Mutating a minibinder against 2-C-methyl-D-erythritol 2,4-cyclodiphosphate synthase

The target was 2-C-methyl-D-erythritol 2,4-cyclodiphosphate synthase from the Terrabacteria group, an enzyme of isoprenoid precursor synthesis. The site lay mainly on two helices and their neighboring loops, where charged side chains surrounded a partly hydrophobic surface. All structures and binding effects described here were computed, and none were measured.

Target sequence: MIRIGQSTDIHQLVIGRKCMLGGIEIPHEKGLLGHSDADVLLHVVGEAILGALGLGDLGDHFADTNSAYKDLNSATIVQYAVNLMKKKGYHIGNIDTIILCQAPKISPYKREIKDNIALLLEVSAEDVNIKATTGENLGFIGRGEGIMAQAAVLLVKNSI

Starting binder sequence: SPTLEEDAAKMLEDAEDVGEAKASFPRAVARARENYRREAAAAQGGPDEEGETPPERRARFFRLLRNLLNVFLNFVKHALKRMRQRAARHQ

Computed backbone of the complex, before any changes:
Amino acid sequence: MIRIGQSTDIHQLVIGRKCMLGGIEIPHEKGLLGHSDADVLLHVVGEAILGALGLGDLGDHFADTNSAYKDLNSATIVQYAVNLMKKKGYHIGNIDTIILCQAPKISPYKREIKDNIALLLEVSAEDVNIKATTGENLGFIGRGEGIMAQAAVLLVKNSI
Amino acid sequence: SPTLEEDAAKMLEDAEDVGEAKASFPRAVARARENYRREAAAAQGGPDEEGETPPERRARFFRLLRNLLNVFLNFVKHALKRMRQRAARHQ
């Protein structure tokens, strides 16, 4: 038994915020806007897992009106999705991701991002892929107004 | 409007999730250490194919461990907040 899930999301880049991607702070003059650390890559990773389980989107699980979630670390969202996956009897086969980001440069941080996500997902780093591309100086990505992330995940039913 | 039984069930789920997180942290540390040892062996005490030196590899390993601890603590913090929120509704 195999299930697929995917997610795409965009977070705005603004002055005065840290740029958090994949749980890793990347030095930059702007960071991602949101209620938590606004880590768009971890959000799509967690949401892709929820999607593969048929459990909806992040909004279905983390209502903005619940003060318990106000400062929730995005890595904890991923851990929540992983716990639900385990309860339903699945494990991750692999995950592929892409970050669309004009600046900062992502390449120097790919290994650390990959390692961090692999440990959050409890998989080998070989099962996690991080792709990065620019906006080719076009559109809101190219103007540095936002970062877009996508994730696609394969879940495999546990034997027993 | 939630009932007492619904809140109790959700509190039990949060407690189980905290228990799983506590069990998962040592496993994640062990896997990180295993990966570090494997990478170090493959590089044979020198820089790897991408030029990462032994001190850089060690620094990356310890940053990873710190990030894991922060994730665990944040998860527990927010699970406890949810439990208190539910308990407060039924005082």

The 91-residue binder met the target with two helices and the loop between them. Its first helix faced the target's Lys86, Lys87, Leu119 and Glu122, and its loop faced Arg111. Its second helix ran from the target's Glu112 and Asp115, past Leu119 and Tyr80, to Ala68 and Tyr69. Every mutation was made in the binder, on the best design so far, called the current lead.

With A32S+R60E, the target was predicted to be held far more weakly. The binder's Ala32 had rested on the target's Leu119, while Arg60 had formed a salt bridge with Asp115 and lain against the like-charged Arg111. The variant had no reliable docked structure, so its contacts were unknown. Either a polar serine beside leucine or an acid beside aspartate could have been responsible.

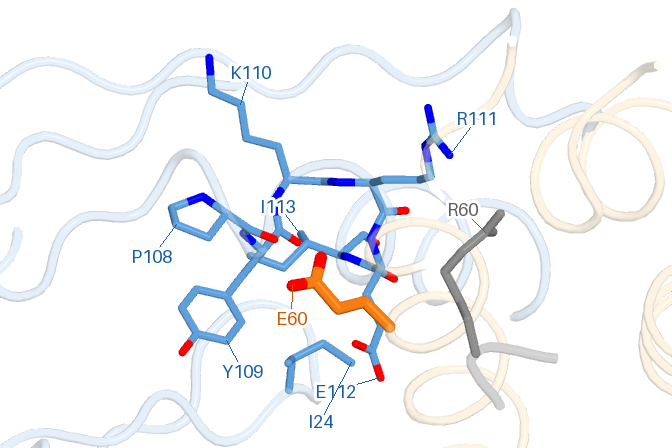
R60E, laid onto the earlier design's pose near the target's Arg111 and Glu112, with the old side chain gray, the new one orange and target residues blue. Only one of the repeated predictions is pictured each time, with dashes for its possible hydrogen bonds; the text counts only contacts that most of the models share.

Taken on its own, N74D appeared neutral for predicted binding. The binder's Asn74 had hydrogen bonded to the target's Thr76 and the backbone of Asn73. Aspartate lost the Thr76 bond but still touched and bonded to Asn73, suggesting that a similarly sized polar group could serve here. The starting design remained the current lead.

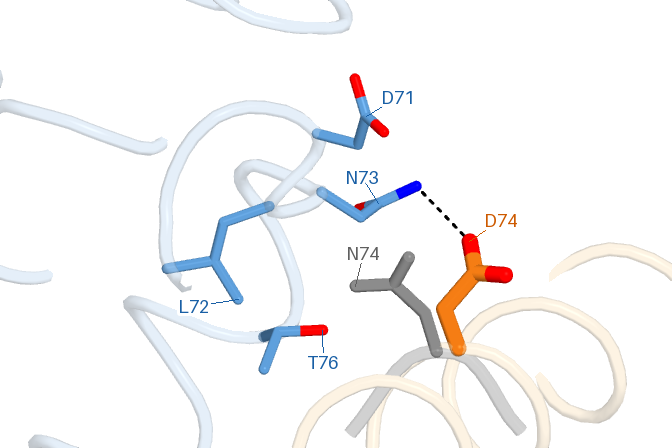
N74D with the target's Asp71, Leu72, Asn73 and Thr76.

Predicted binding under R60D was severely impaired, and again no dependable pose emerged. This time position 60 had changed alone. Both acids tried there removed the salt bridge to the target's Asp115 and offered it a like charge instead, so pairing with that aspartate probably mattered more than avoiding Arg111.

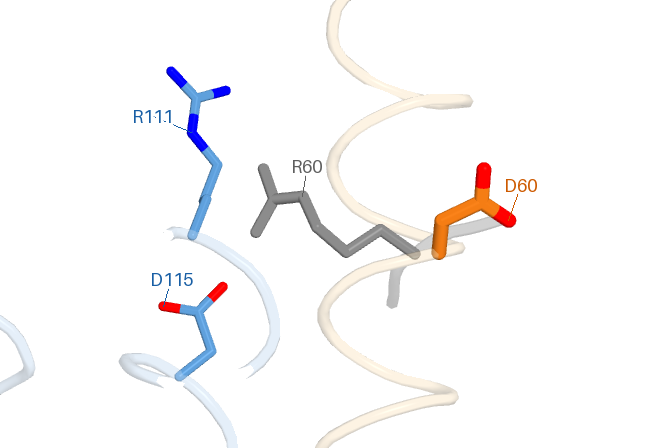
R60D, laid onto the earlier design's pose, with the target's Arg111 and Asp115.

Introducing R63K decreased the binder's predicted affinity. Its Arg63 had formed a salt bridge with the target's Glu112, and the lysine variant could not be placed with confidence. Lysine kept the charge, though with less reach and a different hydrogen-bonding geometry. Without new contacts to inspect, the cause remained unclear.

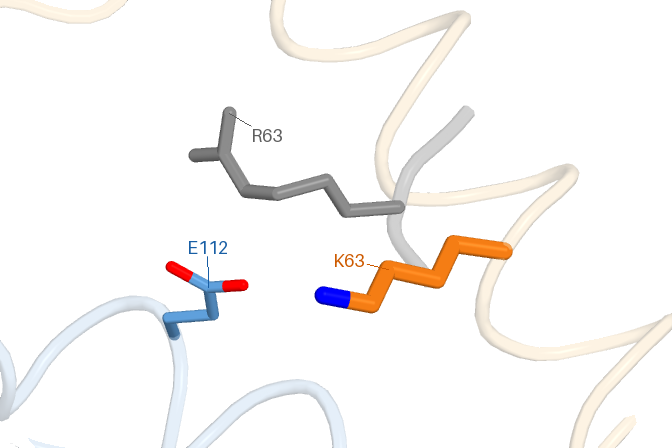
R63K, laid onto the earlier design's pose, with the target's Glu112.

The computed change in binding for E50Y was a large increase. The binder's Glu50, in the loop, had both lain against the target's Arg111 and formed a salt bridge with it. Tyrosine kept only the packing. Meanwhile the binder's Glu39 gained a salt bridge to Arg111, and Asn67 bonded to the backbone of the target's Gly23. Aromatic rings pack well against arginine, and with Asp48 and Glu52 already supplying negative charge from the binder, a ring may have been more useful than another acid. This variant became the current lead.

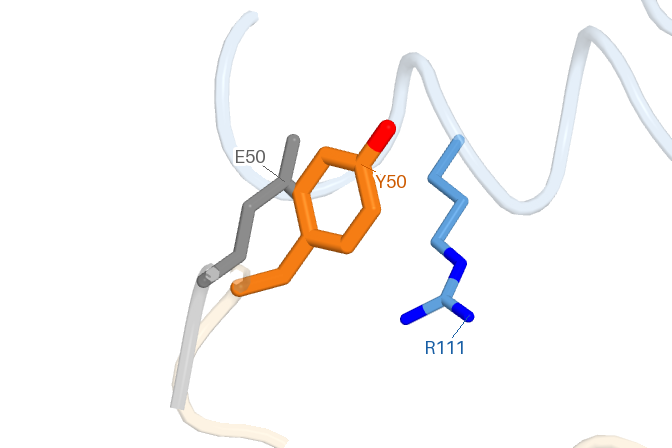
E50Y with the target's Arg111.

With A21I+R31K, the target was expected to be held more weakly. Isoleucine at binder position 21 packed against the target's Gln79, which alanine had only grazed, and Lys31 lay on Leu119 as arginine had. These contacts did not explain the decline, and neither mutation could be singled out.

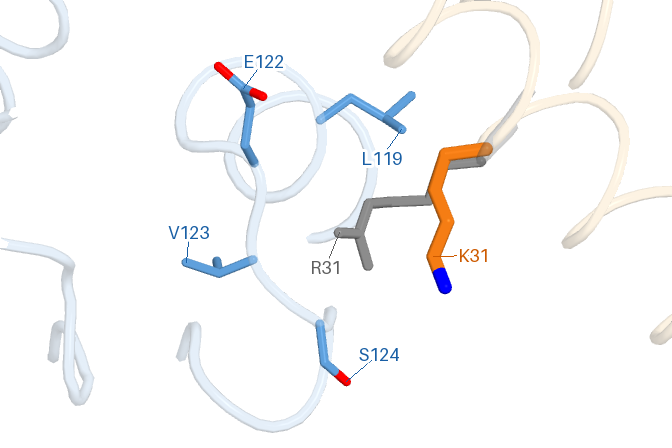
R31K with the target's Leu119, Glu122, Val123 and Ser124.

By itself, H78M appeared to favor binding in the model. The binder's His78 had touched the target's Leu72 and bonded to the backbone of Ala68. Methionine gave up that bond and settled against Tyr69, Leu72 and Thr76. Its flexible, nonpolar side chain probably suited this largely hydrophobic patch better than a polar ring. H78M joined E50Y in the current lead.

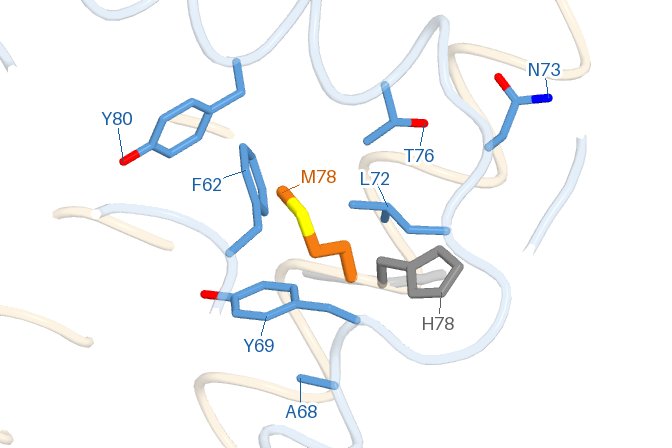
H78M with target residues including Ala68, Tyr69, Leu72 and Thr76.

Binding under D17N+L64V was predicted to be impaired. The binder's Asp17 had formed a salt bridge with the target's Lys87, whereas asparagine only brushed Tyr80 and Asn83. Leu64 had packed against the target's Asp115, Asn116 and Leu119, whereas the shorter valine scarcely reached Leu119. The binder's Glu16 took over the bridge to Lys87, but Asn67 lost its bond to Gly23. Lost charge, lost packing or both could have accounted for the result.

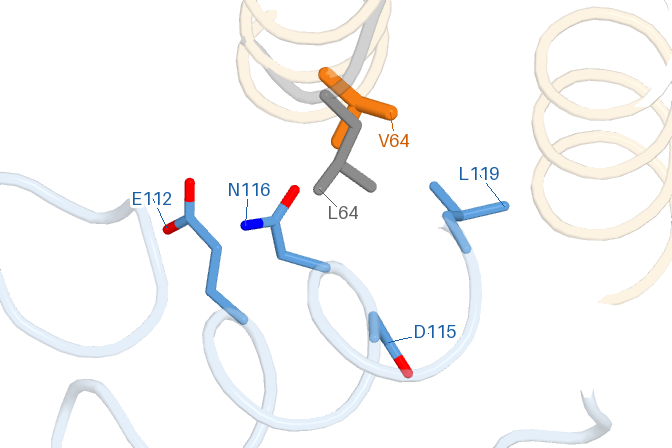
L64V with the target's Glu112, Asp115, Asn116 and Leu119.

Introducing F75Q sharply decreased the computed affinity. The binder's Phe75 had covered the target's Thr76, Gln79 and Tyr80. Glutamine still touched Thr76 and hydrogen bonded to Gln79, but it left Tyr80, and the binder's Asp17 and Glu20 lost their salt bridges to Lys87 and Lys86. The ring seemed to provide broad packing that helped seat the first helix too, something the new hydrogen bond could not replace.

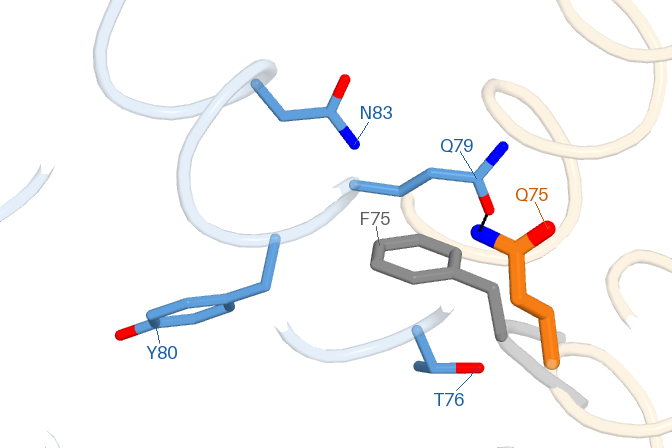
F75Q with the target's Thr76, Gln79, Tyr80 and Asn83.

For L64F, the predicted change in binding was a large decrease. Phenylalanine retained leucine's contacts with the target's Asp115, Asn116 and Leu119 and added Glu112. Farther away, the binder's Ser24 lost its hydrogen bonds to Lys86 and Glu122, and Arg27 lost a salt bridge to Glu122. A large nonpolar ring may have fitted poorly among the acidic and polar neighbors and shifted the binder. Touching more of the target had not helped.

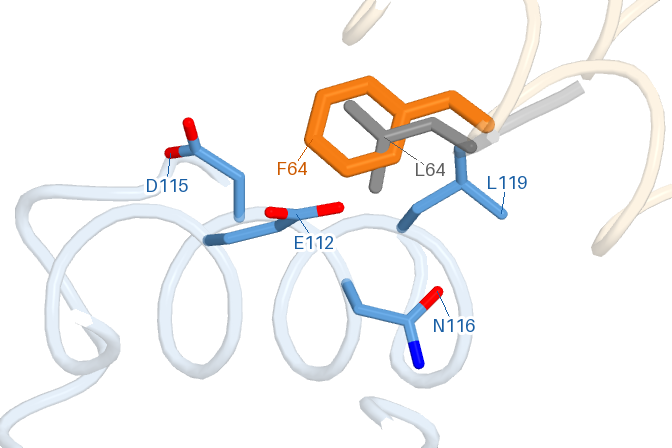
L64F with the target's Glu112, Asp115, Asn116 and Leu119.

With N74Y, the model had the target held more weakly. The binder's Asn74 had touched only the target's Asn73 in the current lead, while tyrosine also reached Leu72 and bonded to the backbone of Asp71. Although some contacts formed elsewhere, the binder's Ser24 and Asn67 lost their hydrogen bonds to the target. Since aspartate had been tolerated here, the added bulk may have disturbed the overall fit.

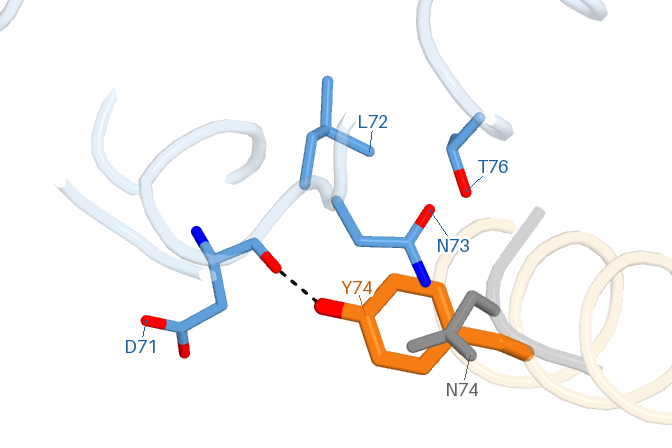
N74Y with the target's Asp71, Leu72, Asn73 and Thr76.

Taken alone, Y50W appeared to make little difference to predicted binding. Tryptophan lay against the target's Arg111 as tyrosine had, and the binder's Arg31 gained a bond to the backbone of Glu122. This suggested that an aromatic face mattered more than the particular ring. The current lead kept tyrosine.

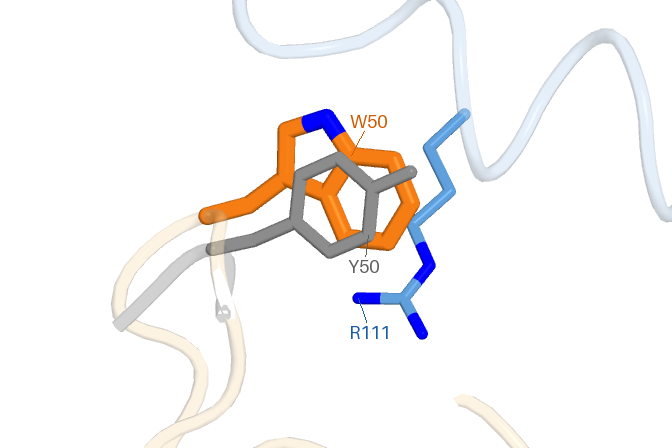
Y50W with the target's Arg111.

Modelled binding under D17E was greatly impaired. Despite carrying the same charge as aspartate, the binder's Glu17 lost the salt bridge to the target's Lys87 and found no lasting partner. The binder's Ser24 also lost its hydrogen bonds, and Phe75 came off Tyr80. Neither replacement tried at position 17 had kept the bridge, which suggested that it depended on both charge and length.

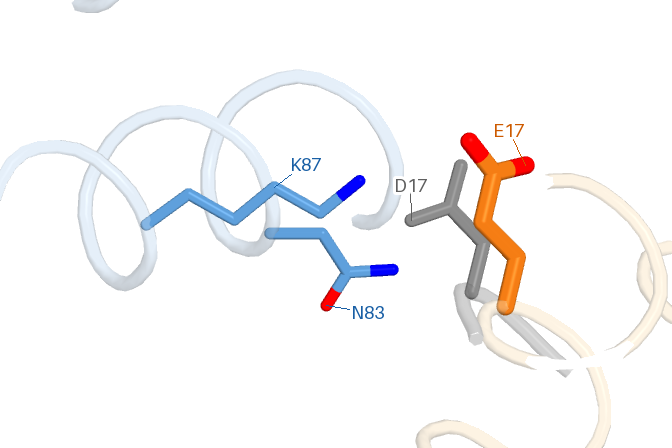
D17E with the target's Asn83 and Lys87.

Introducing E52L greatly lowered the predicted affinity. The binder's Glu52 had formed a salt bridge with the target's Arg111, which leucine hardly touched. The binder's Ser24 also lost its bond to Glu122, and Leu64 its contact with Asp115. The loop's acids were apparently not equivalent: position 50 had benefited from a ring, whereas here the charge seemed to be what held the arginine.

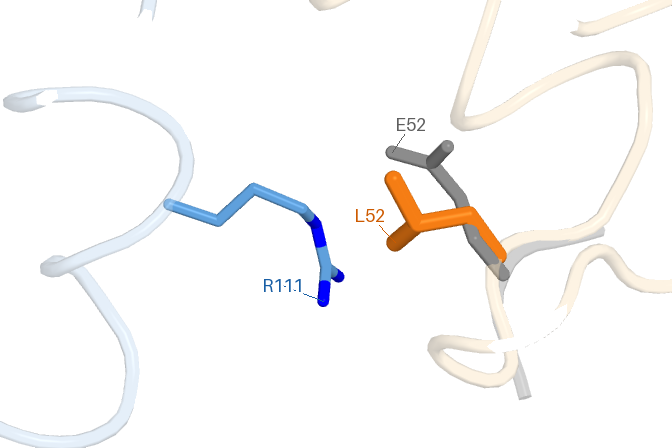
E52L with the target's Arg111.

The predicted change in binding for A28R+A32L was an increase. The binder's Ala28 had only skimmed the target's Leu119. Arginine lay along Leu119, Leu120 and Glu122, hydrogen bonding to Gln79 and to the backbone of both leucines. Its long stem and polar tip plausibly suited this helix end, where backbone carbonyls tend to be exposed. Leu32 packed on Leu119 as alanine had. The binder's Arg31 gained a bond to the Glu122 backbone, while Ser24 lost its hydrogen bonds and Leu64 left Asp115, so those contacts were evidently dispensable in this setting. Arg28 made the more visible change, but neither mutation was tested alone. Both entered the current lead.

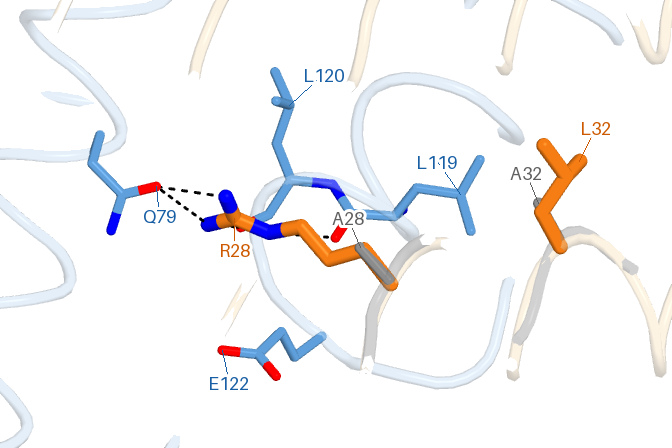
A28R+A32L with the target's Gln79, Leu119, Leu120 and Glu122.

With L64H, the target was predicted to be held about as tightly as before. Histidine kept leucine's contacts with the target's Asn116 and Leu119 and added Glu112 and Asp115, while the binder's Leu68 came off Leu119. Phenylalanine had touched the same residues, so the contacts alone did not explain their different outcomes. A smaller, polar ring may have suited the acidic neighbors better, although the current lead had also changed between the two tests. Leucine was retained.

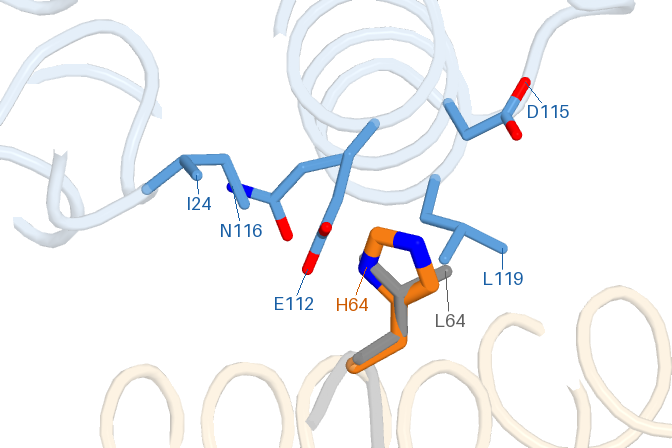
L64H with the target's Ile24, Glu112, Asp115, Asn116 and Leu119.

Taken together, R63L+K81S appeared neutral for computed binding. The binder's position 63 traded its salt bridge with the target's Glu112 for packing against Ile24, and Ser81 had only a faint contact with Ala68, where lysine had packed. The binder's Arg60 and Leu64 regained contact with Arg111 and Asp115, respectively. The Glu112 bridge was therefore not essential here, perhaps because leucine found a nonpolar partner, and this left the earlier lysine result unexplained. The pair was not carried forward.

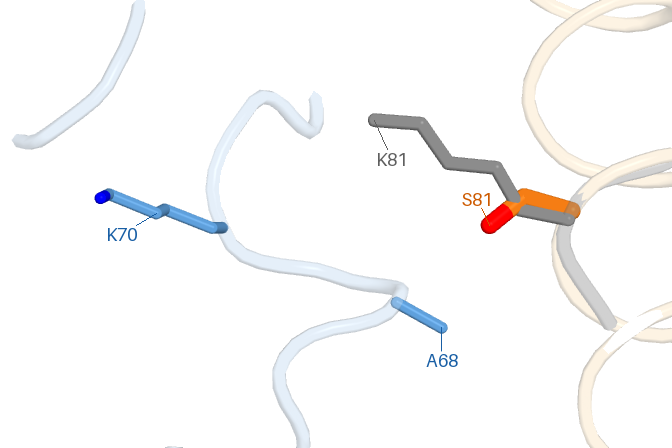
K81S with the target's Ala68 and Lys70.

The best design overall carried A28R+A32L+E50Y+H78M. It was predicted to bind far better than the starting design, with a confidently modelled interface.

Final binder sequence: SPTLEEDAAKMLEDAEDVGEAKASFPRRVARLRENYRREAAAAQGGPDEYGETPPERRARFFRLLRNLLNVFLNFVKMALKRMRQRAARHQ

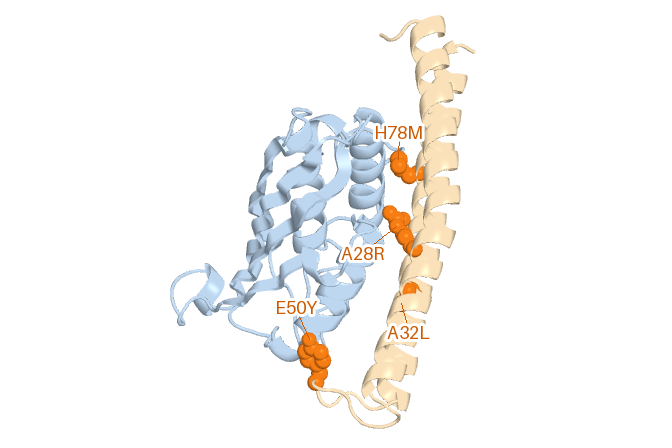
The final complex, with the target pale blue, the binder pale orange and the side chains that differ from the start shown as orange spheres.

Overall, the predictions favored a binder with hydrophobic packing held between well-placed charges. On the second helix, they favored aromatic Phe75 against the target's Thr76, Gln79 and Tyr80, and flexible, nonpolar Met78 against Tyr69, Leu72 and Thr76. Around the target's Leu119, they favored Arg28 and Leu32 as a pair, with leucine or histidine at binder position 64. The target's Arg111 was best served by an aromatic ring at binder position 50 and an acid at 52, its Asp115 by Arg60, and its Lys87 by the short acid Asp17. Binder position 74 accepted small polar side chains.

The predictions disfavored acids at binder position 60, glutamine at 75, leucine at 52, phenylalanine at 64 and tyrosine at 74. They also argued against assuming that a substitution of like charge was safe, since both D17E and R63K weakened modelled binding.